Substitutions in a minibinder against a Paracoccus blue-light sensor

The target is the Paracoccus protein "Sensors of blue-light using FAD", or possibly one domain of it.

Target sequence: MNAHSFVLYRSETSLTPKSDVTRAMIGCARRSNLEQSLTGFLHHDDGIFFHWLEGDGDNLSLTMERIGRDPRHRNLVTLASGPLPQRRFPDCPMGYSTQSDYSLLRWMADHAVTVREQSAYAMALLSFLEERAGTPGHCQTGSQPSRSIWRAKASM

Starting minibinder: SKAERIIRRLVLIAVFYAGMKSDKELYNTLDSSYPANSPDFSDEERKIWKKIIELLIELVRESDMNPLEIYETLVKELEKQ

The predicted pose of the binder on its target:
Amino acid sequence: MNAHSFVLYRSETSLTPKSDVTRAMIGCARRSNLEQSLTGFLHHDDGIFFHWLEGDGDNLSLTMERIGRDPRHRNLVTLASGPLPQRRFPDCPMGYSTQSDYSLLRWMADHAVTVREQSAYAMALLSFLEERAGTPGHCQTGSQPSRSIWRAKASM
Amino acid sequence: SKAERIIRRLVLIAVFYAGMKSDKELYNTLDSSYPANSPDFSDEERKIWKKIIELLIELVRESDMNPLEIYETLVKELEKQ
Repeated sequence: MNAHSFVLYRSETSLTPKSDVTRAMIGCARRSNLEQSLTGFLHHDDGIFFHWLEGDGDNLSLTMERIGRDPRHRNLVTLASGPLPQRRFPDCPMGYSTQSDYSLLRWMADHAVTVREQSAYAMALLSFLEERAGTPGHCQTGSQPSRSIWRAKASM
Repeated sequence: SKAERIIRRLVLIAVFYAGMKSDKELYNTLDSSYPANSPDFSDEERKIWKKIIELLIELVRESDMNPLEIYETLVKELEKQ
């Protein structure tokens, strides 16, 4: 079993969903995650980020330190973290959805989510993010085209 | 609207922290997340938002409402102000 870990966190942001600035941030995060072999999914629900990030424990820890210093995130709180025997988003370096794609409040109502225990709530959020990742168009890989050609340079 | 966006944010915070925090801790978290720190809010508006936060905590702790029902209830309560 690889030493994979996960972090599920929320934070507050002033970024507008799907704005050019937000898309640029997502693109940078996707490239960084590809380089660090991290995968995950970010849901942006009007001023709040909900993010599951997973991969190698050391790379994940370094990435979480960078996120914690990023002024675009305020009041960052880890909701759950721990060892991860198998990736939950293996084909998704940086998935992204917003409340206009599907509102988290609506999803919770549709699935009769109740708050009995913290772990049950974190699992509900993970289920929501996994469902968003299964929707076509949310798990873009290499939508930033320039980087992928560099990997082919090894031929002579 | 701005008010609806604030209520959505507060509900999502409360729903995720209800099982992790005491009522005092949850209140402080909610109060610090938007209304108490906004220079755009008058003292009277801040009083209204504190009442909304108190109602939110009550609904999360003591009602059978789902998060969307809680959201809709708070929007209606704010409209009475």

All structures and binding effects here are computed predictions that experiments would have to confirm.

Design 1, p.Arg9Glu + p.Phe16His + p.Asn66Tyr, ranks lower than the starting binder, which stays the running best. Originally, binder Arg9 rests on target Ile48, Phe16 on target Leu79 and Tyr121, and loop residue Asn66 on target Ala109. The variant cannot be placed reliably on the target. Polar histidine may suit Phe16's oily surroundings poorly, but any of the substitutions could be responsible.

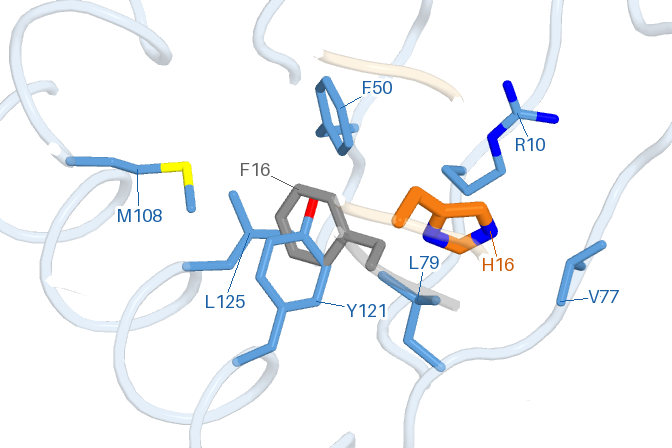
The p.Phe16His site, with the old side chain gray, the new one orange and target residues, including Leu79 and Tyr121, blue. In every panel, a dashed line is a polar contact in that particular model; some don't hold up in repeat predictions, and the text doesn't count them.

Design 2, p.Leu12Gly + p.Ala18Val + p.Pro67Leu, is predicted to diminish binding. In the running best, Leu12 on helix 1 lies against target Asp45, Ile48, Leu104 and Leu105, Ala18 grazes target Val115, and Pro67 on helix 4 meets target Met108. No dependable complex emerges for the variant. Glycine removes the leucine side chain and tends to destabilize helices, making it a plausible contributor.

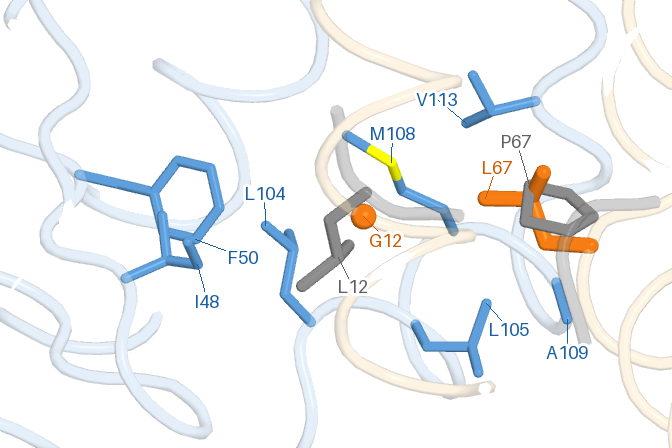
Substitutions p.Pro67Leu + p.Leu12Gly near target Ile48, Leu104, Leu105 and Met108.

With p.Arg8Glu + p.Phe16Tyr + p.Pro67Lys, design 3 ranks lower. Binder Arg8 ordinarily forms a salt bridge with target Asp45, which glutamate would be expected to repel. The other substitutions bring a hydroxyl and a charge toward hydrophobic target residues. These explanations are tentative because the variant's placement is uncertain.

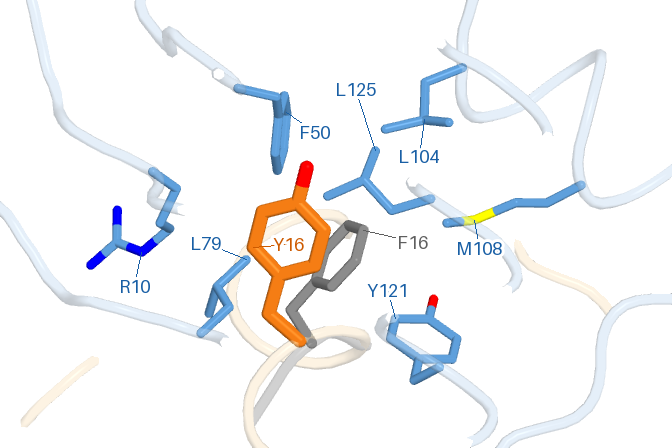
The p.Phe16Tyr variant laid onto the earlier pose, beside target Phe50, Leu79 and Tyr121.

Design 4 carries p.Val15Ser + p.Phe16Met + p.Pro67Lys and ranks below the running best. Binder Val15 normally sits among target Met108, Val115 and Tyr121, with binder Pro67 also touching that methionine. Serine and lysine may be too polar for this patch, though there is no trustworthy model of their contacts.

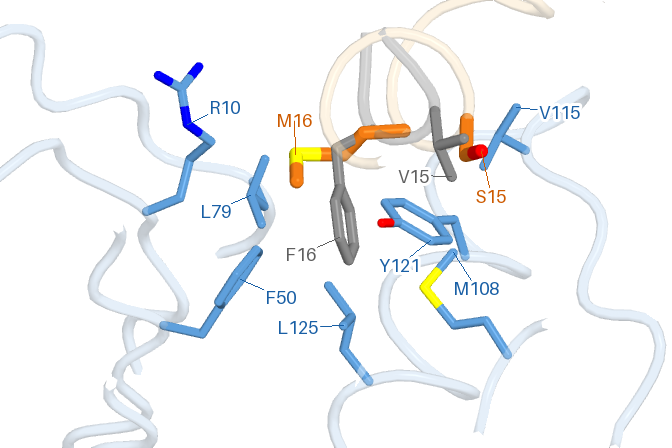
Substitutions p.Phe16Met + p.Val15Ser with target Met108, Val115 and Tyr121.

In design 5, p.Arg5Tyr + p.Phe16Lys + p.Tyr17Trp is predicted to diminish binding. Beforehand, binder Arg5 only brushes target Asp46, while Tyr17 hydrogen-bonds to target Arg10 and leans on target Val77. The new binding arrangement is unresolved. Burying a lysine in place of Phe16 would probably be costly, and tryptophan lacks the tyrosine hydroxyl.

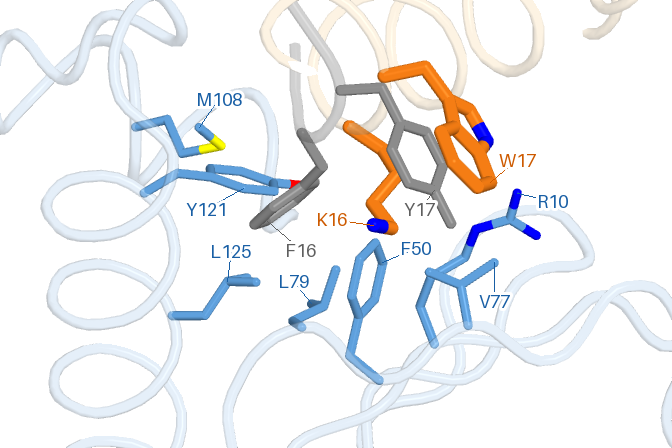
Substitutions p.Phe16Lys + p.Tyr17Trp near target Arg10, Val77, Leu79 and Tyr121.

Design 6, p.Arg9Ser + p.Phe16Met, ranks about the same and is not kept. Binder Ser9 still touches target Ile48, and Met16 retains target Leu79 and Tyr121 while reaching target Phe50. A flexible hydrophobic side chain seems acceptable at position 16, which suggests that design 4 suffers from its other substitutions.

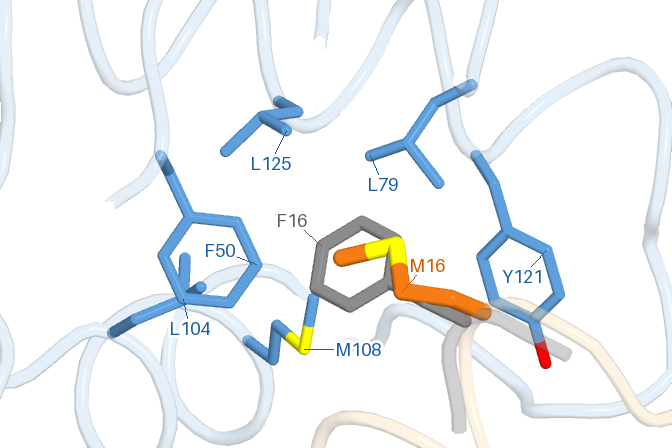
The p.Phe16Met site among target Phe50, Leu79 and Tyr121.

For design 7, p.Arg9Lys + p.Ile13Met + p.Leu68Met leaves predicted binding essentially unchanged. Binder Lys9 stays on target Ile48, Met13 settles against target Arg10 and Ile48, and Met68 adds target Leu105. Binder Glu72 gains a salt bridge to target Arg106, but Tyr17 loses its hydrogen bond to target Arg10. Gains and losses may cancel, and the starting binder remains the running best.

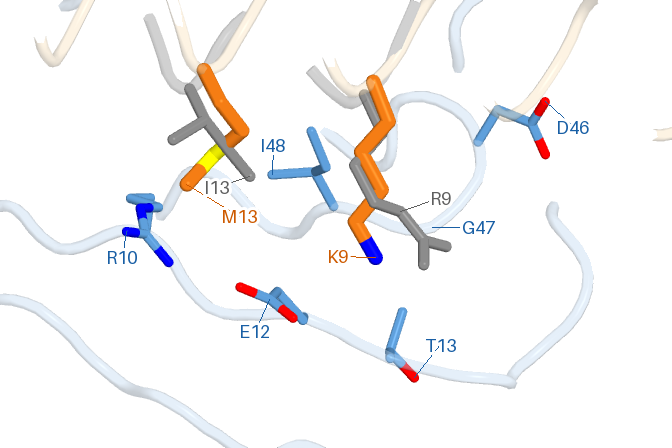
Substitutions p.Arg9Lys + p.Ile13Met beside target Arg10 and Ile48.

Design 8, p.Tyr17Glu + p.Ser33Ala, ranks far higher and becomes the running best. Binder Glu17 replaces the hydrogen bond to target Arg10 with a salt bridge and keeps contact with target Val77. Position 33 on binder helix 2 remains peripheral. Elsewhere, binder Gly19 gains a backbone hydrogen bond to target Gln118, Met20 reaches target Leu79, and Leu68 leaves target Arg106. Charge pairing is the likeliest explanation, although neither substitution is tested alone.

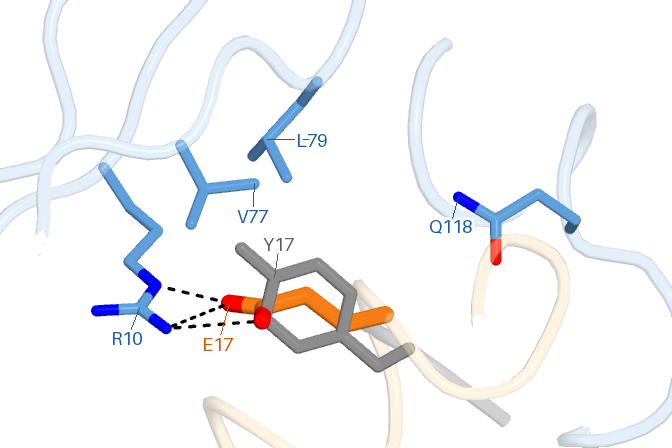
The p.Tyr17Glu site with target Arg10, Val77, Leu79 and Gln118.

Design 9 adds p.Leu12Val + p.Val15Tyr + p.Tyr71Asp and is predicted to diminish binding sharply. The shorter binder Val12 keeps target Phe50 and Leu105 but loses Asp45, Ile48 and Leu104. Binder Tyr15 trades packing against target Val115 and Tyr121 for Met108 and a backbone hydrogen bond to Tyr121, while binder Asp71 puts a charge against target Leu105. Binder Gly19 also loses its hydrogen bond. Together, the changes appear to spoil the hydrophobic fit.

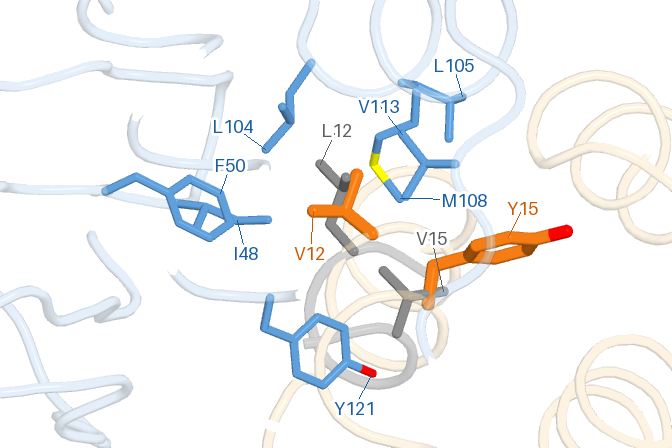
Substitutions p.Leu12Val + p.Val15Tyr among target Phe50, Leu105, Met108 and Tyr121.

With p.Arg9Ser + p.Glu17His + p.Met20Lys, design 10 ranks lower. Binder His17 offers target Arg10 a hydrogen bond in place of the salt bridge, and Lys20 largely gives up methionine's contact with target Leu79. Binder Ser9 gains a hydrogen bond to the backbone of target Asp46, apparently too little to compensate. The result fits a preference for an acid at position 17.

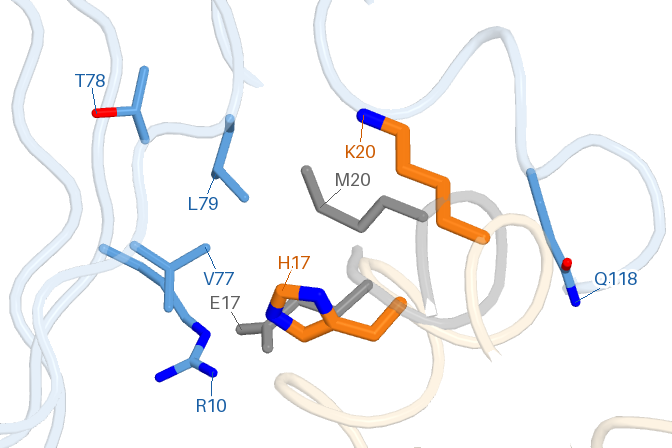
Substitutions p.Glu17His + p.Met20Lys near target Arg10, Val77 and Leu79.

Design 11, p.Arg5Lys + p.Phe16Trp + p.Gly19Met, ranks far lower. Binder Lys5 preserves the salt bridge that Arg5 now makes with target Asp46. Binder Trp16 loses target Leu79, and although Met19 reaches target Arg116 and Tyr121, positions 16 and 19 both lose their backbone hydrogen bonds to target Gln118. The added bulk may displace this end of helix 1.

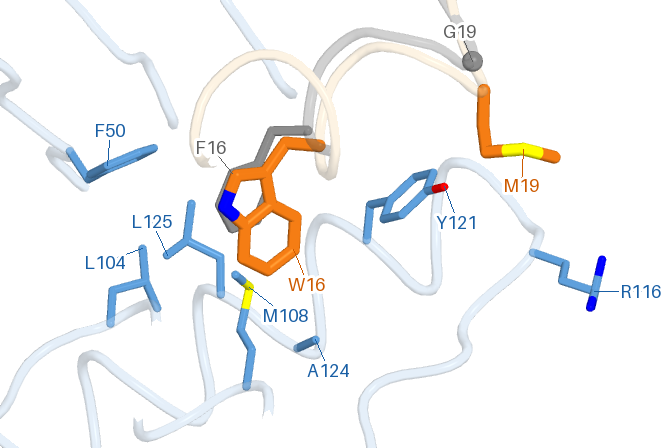
Substitutions p.Phe16Trp + p.Gly19Met with target Phe50, Arg116 and Tyr121.

In design 12, p.Lys21Tyr + p.Ala36Phe + p.Asn37Phe is predicted to boost binding, and all three are carried forward. Positions 36 and 37 on binder helix 2 previously make no lasting contact. Now Phe36 lies against target Glu12, Thr13 and Arg74, and Phe37 against target Glu12 and Gly47. Binder Arg9 also gains contact with target Gly47, plus a salt bridge to target Asp46 and a hydrogen bond to its backbone. Binder loop position 21 still only skims target Val77. The phenylalanines probably help by widening the interface, since even polar residues offer carbon surfaces for a ring to cover.

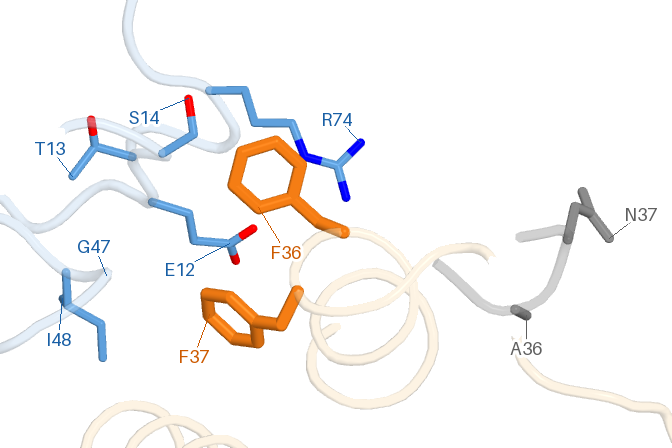
Substitutions p.Ala36Phe + p.Asn37Phe, with the old binder laid onto the new pose, near target Glu12, Thr13, Gly47 and Arg74.

Design 13, p.Ile13Tyr + p.Leu68Tyr, ranks lower than this new running best. Binder Tyr13 keeps target Arg10 and Ile48 and adds a hydrogen bond to target Glu12, while Tyr68 retains target Leu105 and Ala109. However, binder Leu12 loses target Asp45 and Leu105, and Arg9 loses target Gly47. The larger rings may be accommodated at their neighbors' expense.

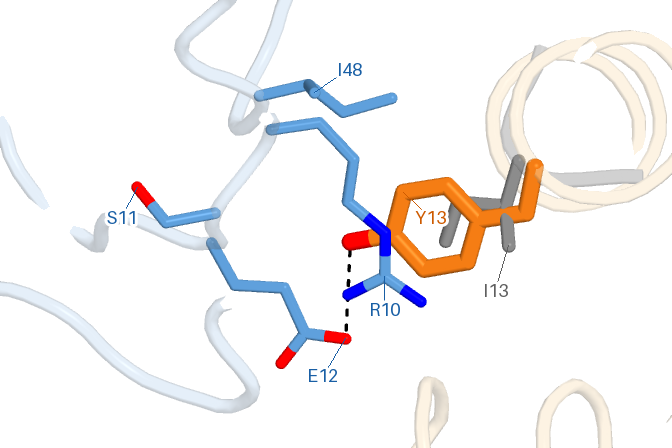
The p.Ile13Tyr site beside target Arg10, Glu12 and Ile48.

Design 14 combines p.Val15Ile + p.Phe16Trp + p.Phe37Leu and is predicted to diminish binding greatly. Binder Ile15 adds target Met108 and Val115, but Trp16 exchanges target Leu104 and Met108 for Ala122, and binder Leu37 loses the ring's contacts with target Glu12 and Gly47. Both designs containing Trp16 fare badly, hinting that it is too large, though each has other substitutions.

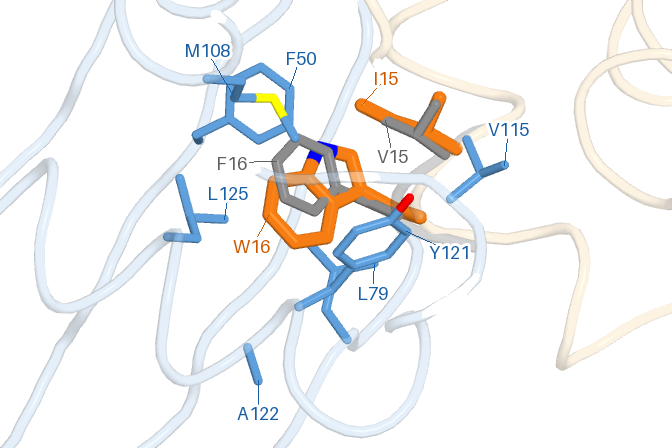
Substitutions p.Phe16Trp + p.Val15Ile among target Phe50, Met108, Tyr121 and Ala122.

With p.Thr29Arg + p.Phe37His, design 15 ranks lower. On binder helix 2, Thr29 hardly reaches target Arg10, whereas Arg29 brings a like charge close to it. Binder His37 makes no persistent contact, Phe36 loses target Glu12, and binder Arg9 loses its salt bridge to target Asp46. Both repulsion and lost packing could contribute.

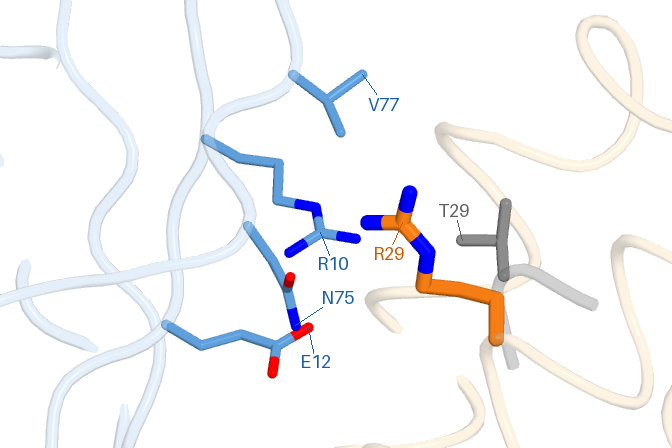
The p.Thr29Arg site near target Arg10, Glu12, Asn75 and Val77.

Design 16, p.Phe16Leu + p.Tyr21Phe, ranks about level with the running best and is not adopted. Binder Leu16 keeps target Phe50, Met108, Tyr121 and Leu125 but loses Leu79 and Leu104. Binder Phe21 has no consistent contact, and Ser32 gains a hydrogen bond to target Asn75. As with methionine, a moderately sized hydrophobic residue seems sufficient at position 16.

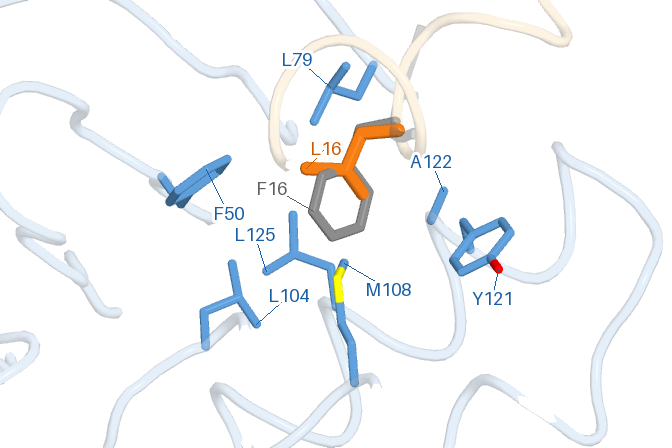
The p.Phe16Leu site among target Phe50, Met108, Tyr121 and Leu125.

The overall best is design 12, which ranks far higher than the start and has a confidently predicted interface. It carries p.Tyr17Glu + p.Lys21Tyr + p.Ser33Ala + p.Ala36Phe + p.Asn37Phe.

Final sequence: SKAERIIRRLVLIAVFEAGMYSDKELYNTLDSAYPFFSPDFSDEERKIWKKIIELLIELVRESDMNPLEIYETLVKELEKQ

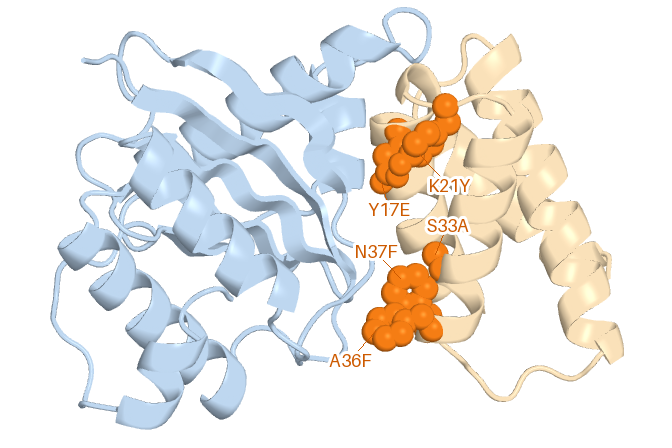
The whole final complex, with the target pale blue, the binder pale orange and side chains that differ from the start as orange spheres.

The predictions favor a binder whose helix 1 fits closely against the target's hydrophobic patch. Leucine at binder position 12 spans target Ile48, Phe50, Leu104 and Leu105. Phenylalanine at 16 sits among target Phe50, Leu79, Met108, Tyr121 and Leu125, with methionine or leucine apparently tolerated. Compact binder Val15 and Gly19 accompany them, while Pro67, Leu68 and Tyr71 on helix 4 cover target Leu105, Met108 and Ala109.

Around this core, the predictions favor complementary charges: glutamate at binder position 17 for target Arg10, and arginines at 5, 8 and 9 for target Asp45 and Asp46, although position 9 accepts serine or lysine in the starting background. Phenylalanines at binder positions 36 and 37 extend the interface over target Glu12, Thr13, Gly47 and Arg74.

The changes to avoid appear to be shrinking binder position 12, putting polar or charged groups at 15, 16 or 67, using large rings at 13 or 68 or tryptophan at 16, adding bulk at 19, replacing Phe37 with leucine or histidine, and placing like charges near target Arg10 or Asp45. Because every design changes several residues together, each of these preferences remains an inference.